The target is a DUF4440 domain-containing protein from Enterobacterales.

Target sequence: MNRYFNEVLDAHVAIENWLGQGEGQLDALLARFDADFTLIALNGSKLDFPALRGFFQAHHAAKRGLRIAIEEMTLLAQWPGGAVVNYRERQTLPGQTATLRYSTVVFTQLDAQIQWRHLHETPLVG

Starting binder sequence: GKTQRELIEELERESFEDVRRYYQGRIAEAARNGGDVEEVKREAEERKKIVEEVLKEIKERQLN

Modelled complex:
């Protein structure tokens, strides 16, 4: 499995632990993201790195029982300094119907460290 | 369609709902197990202020 696919998986384990159980270190989680990171969230809102930090602070352990499954990872493009990966994300919370989204992430590398540069999420309805 | 302000306000409502649900559980557990219910309530209020501050900053950047 390539390093970008591993990073998609590893980042979501860290996010699941932070949101679901409040486990892990916020600074370690944020270090995965480029300082210029931007996100188009599920509802179409545009968020930046300070907003991402705030989101994680606000949701420390706030999604008890959250499980995240990553499906259908596809490498759309790769070059010496980055990659674009597309994947489907399934989230479940106890007592709720699972939600689905398709995500496209742009990765860059800094000193051989893979960093999230941009994320675009699209919800699946139904 | 919806404006970025409206979308961020929806996000704000969802965040407060998540925080509310989480602390309702924490309070019930503390009450059931003889924990410090008042400390959990104080923690809940501090978390609400963080959510308010974060979303205020997002709205200000979005509008400027």
């Amino acid at each position: 499995m390539n390093r970008y696919f591993n990073e998609v998986l590893d980042a979501h384990v860290a996010i699941e632990n932070w949101l679901g159980q409040g486990e892990g270190q916020l600074d370690a989680l944020l270090a995965r993201f480029d300082a210029d990171f931007t996100l188009i969230a599920l509802n179409g809102s545009k968020l930046d790195f300070p907003a991402l930090r705030g989101f994680f602070q606000a949701h420390h352990a706030a999604k008890r029982g959250l499980r995240i499954a990553i499906e259908e990872m596809t490498l759309l493009a790769q070059w010496p300094g980055g990659a674009v990966v597309n994947y489907r994300e399934r989230q479940t919370l106890p007592g709720q119907t699972a939600t689905l989204r398709y995500s496209t992430v742009v990765f860059t590398q800094l000193d051989a460290q893979i960093q999230w540069r941009h994320l675009h999420e699209t919800p699946l309805v139904g | 369609g919806k404006t970025q302000r409206e979308l961020i306000e929806e996000l704000e409502r969802e965040s407060f709902e998540d925080v509310r649900r989480y602390y309702q559980g924490r309070i019930a557990e503390a009450a059931r197990n003889g924990g410090d219910v008042e400390e959990v309530k104080r923690e809940a209020e501090e978390r609400k202020k963080i959510v308010e501050e974060v979303l205020k900053e997002i709205k200000e950047r979005q509008l400027n």

All structures and binding outcomes here are computational predictions, and none has been measured.

## Mutant 1

How does Leu11Gln + Val51Trp compare with the starting binder, the first reference?

Result: It is predicted to bind worse. In the reference, binder Leu11 on the first helix rests against target Leu47, and binder Val51 on the second helix meets target Ala58. The mutant cannot be placed reliably on the target. Glutamine may weaken one hydrophobic contact or tryptophan may crowd the other, but their effects cannot be separated.

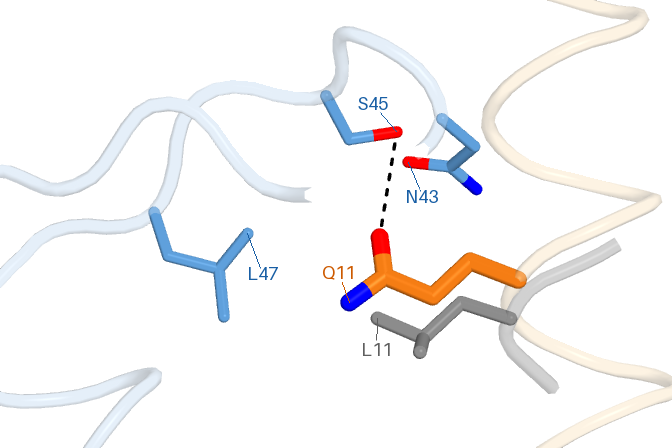
Leu11Gln, with the old side chain in gray, the new one in orange, and target Asn43, Ser45 and Leu47 in blue. In every panel, a dashed line is a polar contact in that particular model; the text goes by what most predictions agree on, which may be fewer bonds.

## Mutant 2

What does Leu7Met + Ile8Val + Val19Tyr do to the binder?

Result: Predicted affinity falls. Binder Leu7 lies across target Asn43, Gly44 and Ser45, with a backbone hydrogen bond to Asn43, while binder Ile8 and Val19 only graze target Ser45 and Ala58, respectively. The mutant's binding geometry is uncertain. Methionine may fit less well than branched leucine, or tyrosine may need too much room.

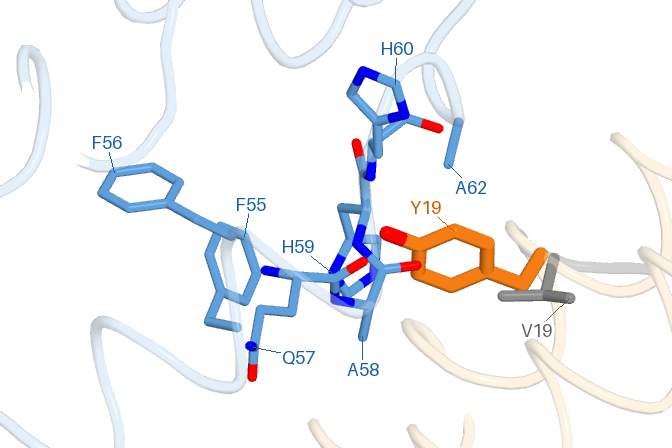
Val19Tyr, overlaid on the reference pose, near target Phe55, Ala58 and His59.

## Mutant 3

How does the binder fare with Glu10Ile + Ser15Thr?

Result: The pair is predicted to be very harmful. Binder Ser15 hydrogen-bonds to target His59, and binder Glu10 just reaches target Asn43. No dependable complex emerges for the mutant. Both new side chains branch close to the backbone, which helices tend to disfavor, so they may unsettle the first helix.

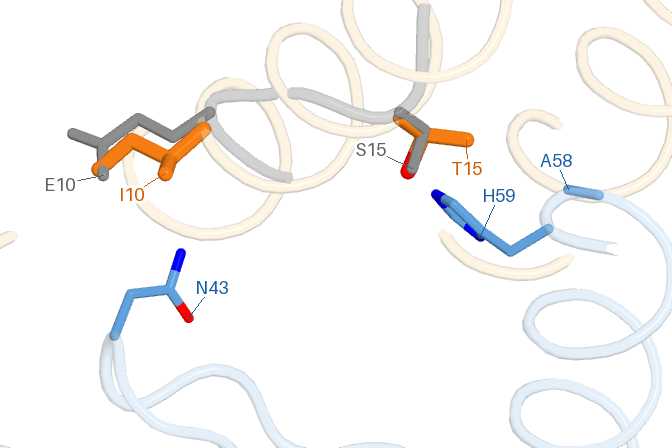
Ser15Thr and Glu10Ile, overlaid on the reference pose, with target Asn43, Ala58 and His59.

## Mutant 4

What follows from Gly1Met, at the binder's amino terminus?

Result: Predicted affinity rises, and this mutant becomes the reference. Neither glycine nor methionine keeps a lasting contact with the target from this loop position, so the contacts do not explain the gain.

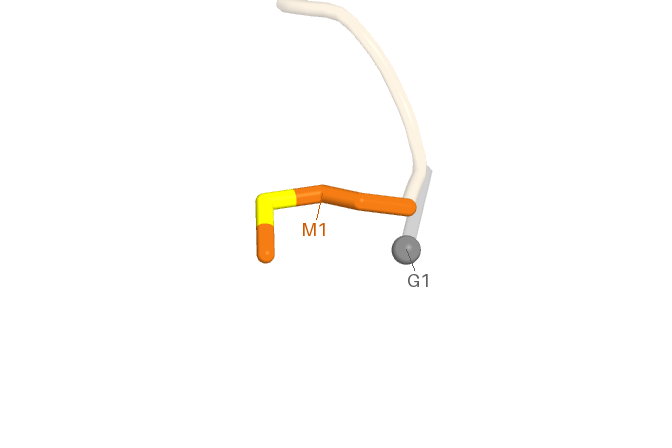
Gly1Met, with no target residue near enough to draw.

## Mutant 5

With Met1 in place, what is the effect of Glu10Val + Glu29Met + Ile50Met?

Result: The mutant is predicted to bind far worse. In the current reference, binder Glu10 hydrogen-bonds to target Asn43, binder Glu29 forms a salt bridge with target Arg64, and binder Ile50 brushes target Gln57. The new contacts are uncertain, but valine and methionine cannot reproduce the glutamates' polar interactions, which may account for the loss.

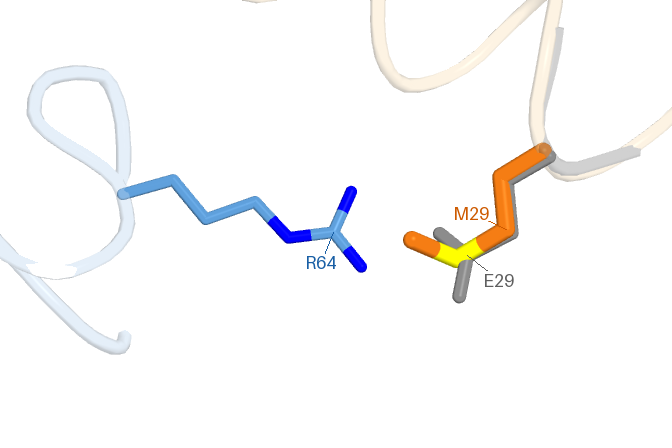
Glu29Met, overlaid on the reference pose, beside target Arg64.

## Mutant 6

How does Glu29Gln + Ile50Thr + Gln62His compare with the reference?

Result: Predicted affinity falls sharply. Glutamine removes the charge that binder Glu29 offers target Arg64, and threonine puts a smaller, polar group near target Gln57. Binder Gln62 hydrogen-bonds to the backbone of target Lys46, a link that the stiffer histidine may not reach. With no trustworthy model of the complex, any of these could be responsible.

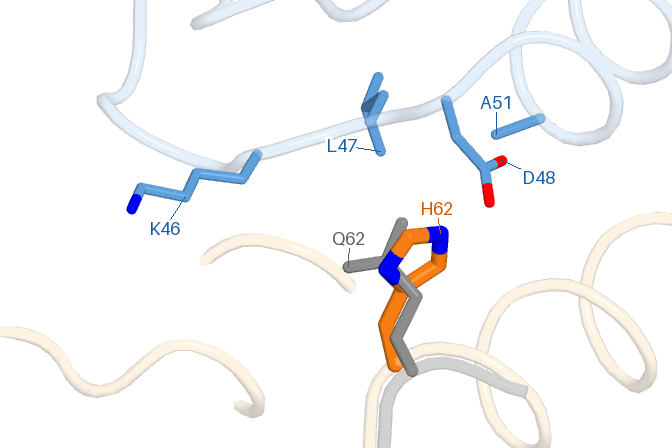
Gln62His with target Lys46, Leu47, Asp48 and Ala51.

## Mutant 7

What happens when the binder carries Asp18Glu + Glu29Ala + Arg47Lys?

Result: It is predicted to bind much worse. Binder Glu18 preserves the aspartate's contacts with target His59 and its salt bridge to target Lys63, but Ala29 gives up the bridge to target Arg64. Binder Arg47 lies against target Ala58 and His60 and hydrogen-bonds to their backbones, whereas lysine bonds to the backbone of target Gln57 instead. The link from binder Glu10 to target Asn43 also disappears. Arginine's broad guanidinium group probably spans backbone carbonyls better than lysine's amine, though the lost salt bridge may matter as much.

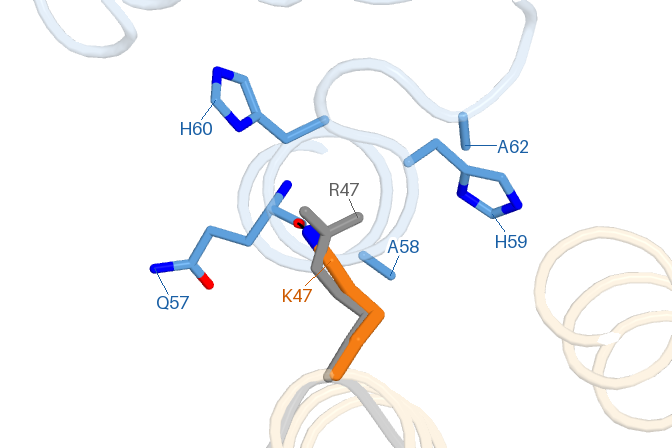
Arg47Lys with target Gln57, Ala58, His59 and His60.

## Mutant 8

What does Arg20Glu + Lys48Arg + Ile50Leu do to the binder?

Result: Predicted affinity rises sharply, and all three substitutions enter the reference. Binder Leu50 settles against target Gln57, which isoleucine only skimmed, and binder Tyr22 gains contact with target Arg64. Binder positions 20 and 48 have no persistent target contact before or after. Leucine's shape may improve the fit, and the other changes may support the helices, but no substitution can be credited alone.

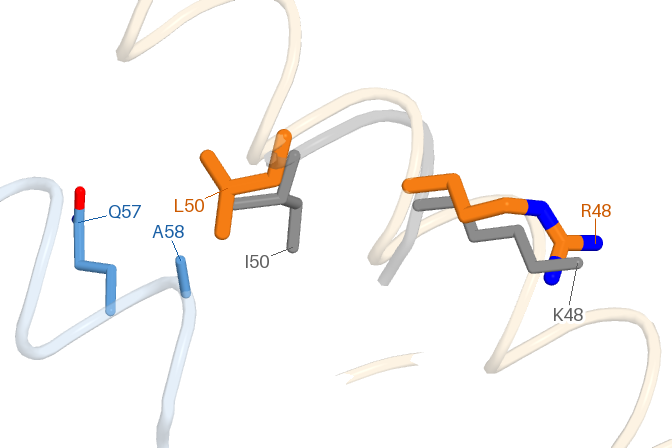
Ile50Leu and Lys48Arg, shown with target Gln57 and Ala58.

## Mutant 9

How does this reference respond to Gln4Glu + Val54Thr?

Result: The pair is predicted to be strongly harmful. Binder Gln4 hydrogen-bonds to the backbone of target Gly44 and Lys46 and sits against target Ser45 and Lys46; Glu4 holds none of these contacts. Binder Thr54 still touches target Gly54, as valine did, while binder Tyr22 loses target Arg64. A likely cause is that glutamate, unlike glutamine, cannot donate a hydrogen bond to the target strand.

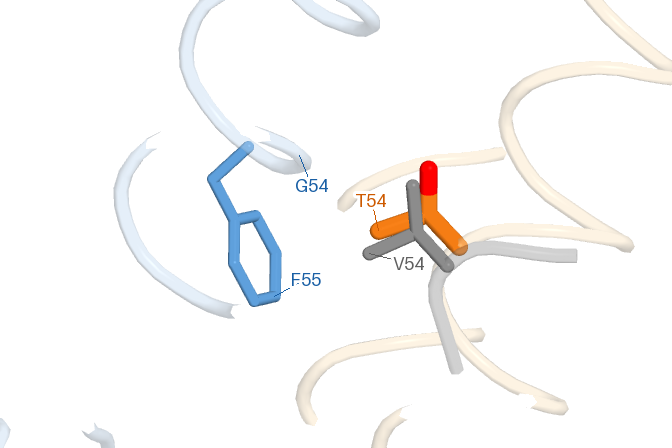
Binder Val54Thr with target Gly54 and Phe55.

## Mutant 10

What is the outcome of Gln4Val + Leu11Met in the binder?

Result: This mutant is predicted to bind far worse. Valine has no amide to replace binder Gln4's bonds to the target backbone, and methionine reshapes a side chain that now touches target Asn43 and Leu47. The mutant's placement is unresolved, so blaming the missing amide remains an inference.

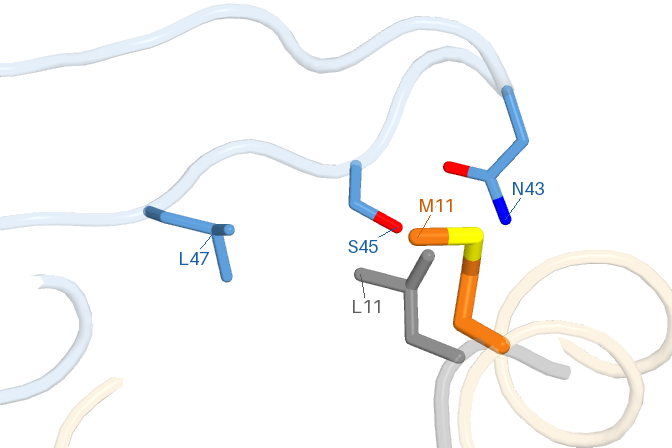
Leu11Met, overlaid on the reference pose, with target Asn43, Ser45 and Leu47.

## Mutant 11

How does the binder fare with Leu11Ser + Glu29Arg + Gln62His?

Result: Predicted affinity falls steeply. Serine offers less bulk than leucine toward target Asn43 and Leu47, and histidine replaces the glutamine bonded to target Lys46. Binder Arg29 would put a positive charge opposite target Arg64, plausibly turning attraction into repulsion. No reliable bound structure is available to distinguish these effects.

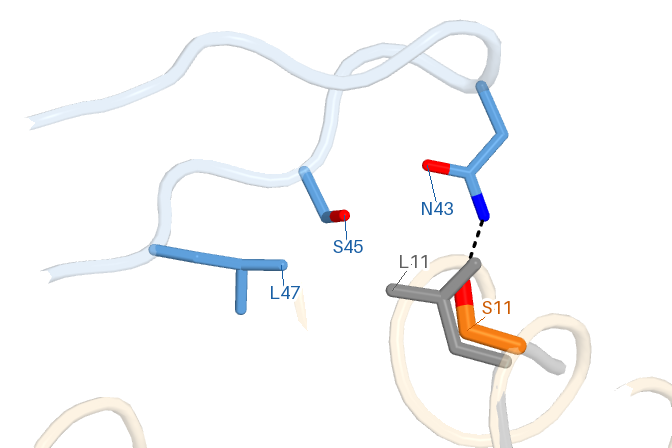
Leu11Ser with target Asn43, Ser45 and Leu47.

## Mutant 12

What does the binder substitution Leu7Gln do by itself?

Result: It is predicted to be very harmful. Leucine covers target Asn43, Gly44 and Ser45. Glutamine adds a hydrogen bond to the backbone of target Asn43, but of that packing it retains only Gly44, and a backbone bond to target Ser45 is lost. Nearby, binder Gln4 loses its bonds to target Gly44 and Lys46 and its contact with Ser45. Leucine's hydrophobic bulk therefore seems to seat this end of the helix so that its neighbor can reach the strand.

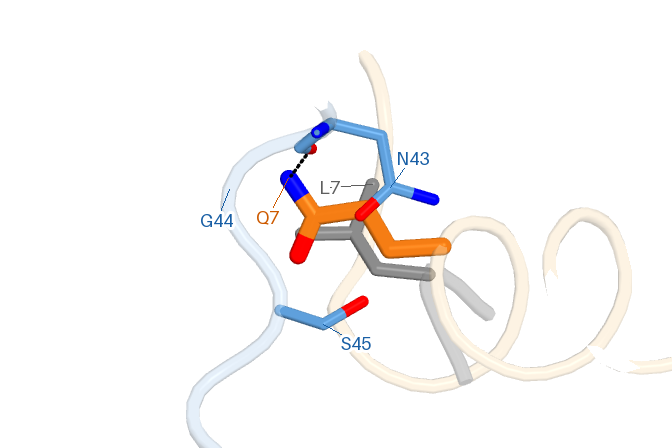
Leu7Gln with target Asn43, Gly44 and Ser45.

## Mutant 13

What follows from Glu10Arg + Asp18Asn on the binder's first helix?

Result: The mutant is predicted to bind much worse. In the reference, binder Glu10 bonds to target Asn43, while binder Asp18 touches target His59 and pairs with target Lys63. Asparagine keeps roughly the shape of aspartate but lacks the charge for a salt bridge. Losing either acid could matter, and the mutant's own contacts cannot be established.

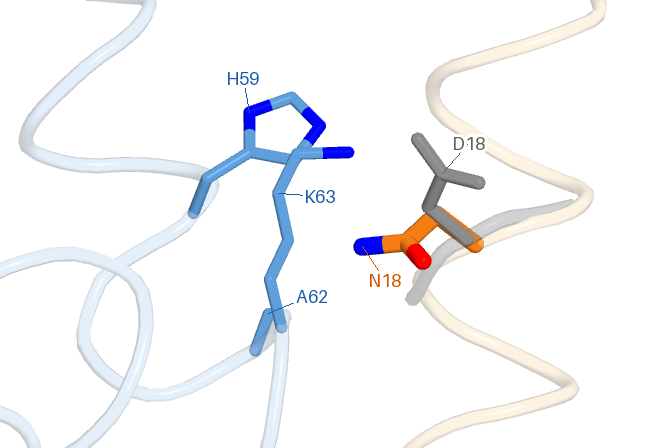
Asp18Asn, overlaid on the reference pose, with target His59, Ala62 and Lys63.

## Mutant 14

How does Gln4Asn + Leu7Gln + Leu50Ile compare with the reference?

Result: Predicted affinity falls a long way. No convincing pose is found, and Leu7Gln, already damaging alone, may be enough to explain this. In addition, the shorter amide of binder Asn4 may not reach target Gly44 and Lys46, and restoring binder Ile50 may loosen the contact with target Gln57.

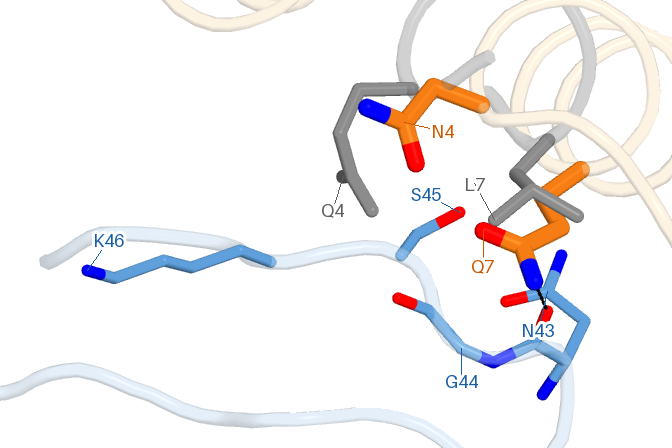
Leu7Gln and Gln4Asn with target Asn43, Gly44, Ser45 and Lys46.

## Mutant 15

What happens when the binder carries Ile8Lys + Arg61Glu?

Result: The pair is predicted to be highly harmful. Binder Ile8 makes only glancing contact with target Ser45, but binder Arg61 forms a salt bridge with target Asp48 and leans on target Pro50. Glutamate would face that aspartate with a like charge. Repulsion is a reasonable explanation, although the mutant's pose is uncertain and the lysine may contribute.

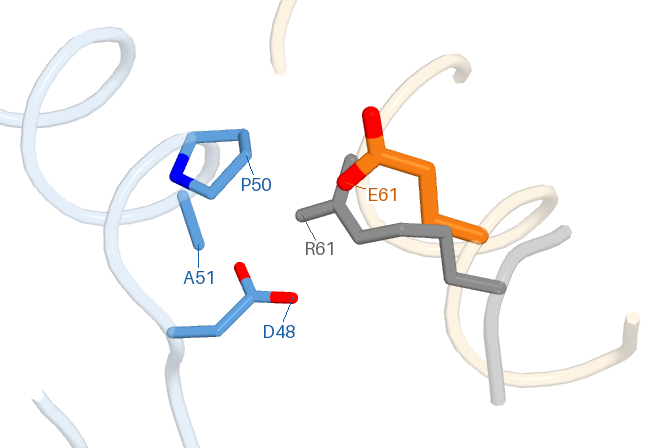
Arg61Glu with target Asp48, Pro50 and Ala51.

## Mutant 16

What is the effect of Leu11His + Leu55Trp on the binder?

Result: The mutant is predicted to bind better and becomes the reference. Binder His11 trades leucine's packing against target Asn43 and Leu47 for a hydrogen bond to target Ser45, and binder Gln62 gains contact with target Asp48. Neither residue at binder position 55 engages the target consistently. Histidine may suit this partly polar patch, but an indirect benefit from tryptophan cannot be excluded.

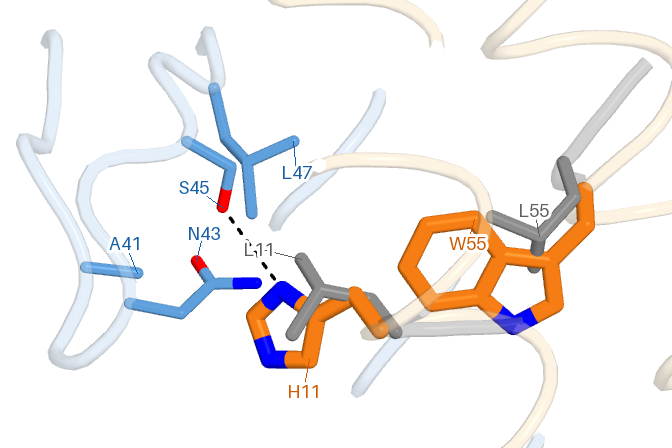
Leu11His and Leu55Trp, shown with target Ala41, Asn43, Ser45 and Leu47.

## Mutant 17

How does this reference respond to Leu7Asp + Glu10Thr + Gln62Leu?

Result: Predicted affinity falls greatly. Aspartate puts a short, charged group where binder Leu7 covers target Asn43 through Ser45, and threonine may be too short to bond to target Asn43. Leucine cannot make binder Gln62's hydrogen bonds to the backbone of target Lys46 and Asp48. The complex is not modelled reliably, but each change could weaken the hold on this strand and its adjoining loop.

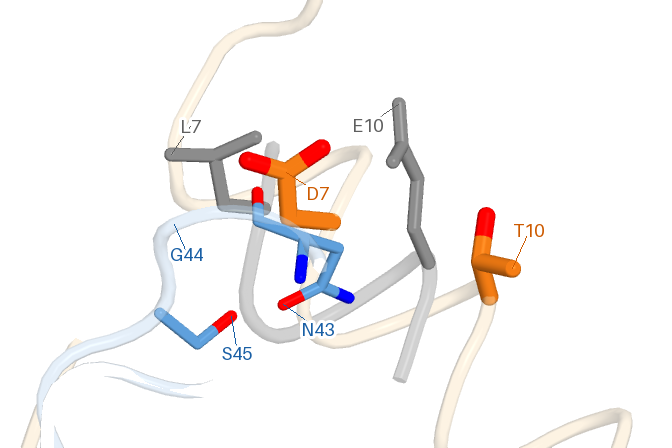
Leu7Asp and Glu10Thr with target Asn43, Gly44 and Ser45.

## Mutant 18

What does Asp18Leu + Leu50Arg + Ile58Leu do to the binder?

Result: It is predicted to bind far worse. Binder Leu18 cannot form the aspartate's salt bridge with target Lys63. Arginine adds length and charge where binder Leu50 now lightly touches target Gln57 and Ala58, and Ile58Leu alters the shape presented to target Ala51. The lost bridge is a plausible cause, but without a credible pose the blame cannot be divided.

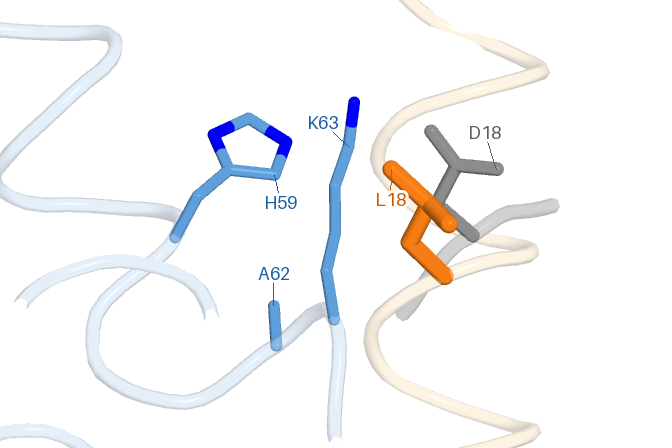
Asp18Leu with target His59, Ala62 and Lys63.

## What this target wants

The best design overall is mutant 16, which carries Gly1Met + Leu11His + Arg20Glu + Lys48Arg + Ile50Leu + Leu55Trp. Its interface is modelled with confidence, and it is predicted to bind far better than the starting binder.

Final binder sequence: MKTQRELIEEHERESFEDVERYYQGRIAEAARNGGDVEEVKREAEERRKLVEEVWKEIKERQLN

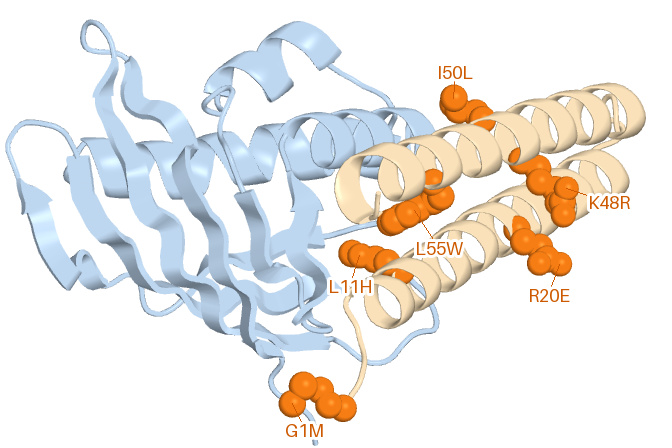
The final complex, with the target in pale blue, the binder in pale orange, and side chains that differ from the start as orange spheres.

Along target Asn43 to Asp48, the predictions favor hydrogen-bonding groups arranged around a hydrophobic anchor. Binder Leu7 is that anchor and has the clearest evidence, since it was replaced on its own. The amides of binder Gln4 and Gln62 engage the target backbone, while binder Glu10 and His11 bond to target Asn43 and Ser45, respectively. Polarity alone may not be enough at binder position 11, since the mutants containing glutamine or serine there have lower predicted affinity.

Along the target helix and the loop after it, the favored design sets aliphatic side chains against small residues: binder Val54 on target Gly54, and binder Ile58 on target Ala51, with binder Leu50 near target Gln57. Binder Arg47 holds the backbone of target Ala58 and His60, the hydroxyl of binder Ser15 bonds to target His59, and the ring of binder Tyr22 covers target Ala61, Ala62 and Arg64. Complementary charges complete the interface, with binder Asp18, Glu29 and Arg61 paired to target Lys63, Arg64 and Asp48.

The predictions disfavor neutralizing or reversing those charges, making binder position 7 polar, and replacing the side chains that bond to the target backbone. Most of this evidence comes from combined substitutions, so it supports the overall pattern more firmly than any single position.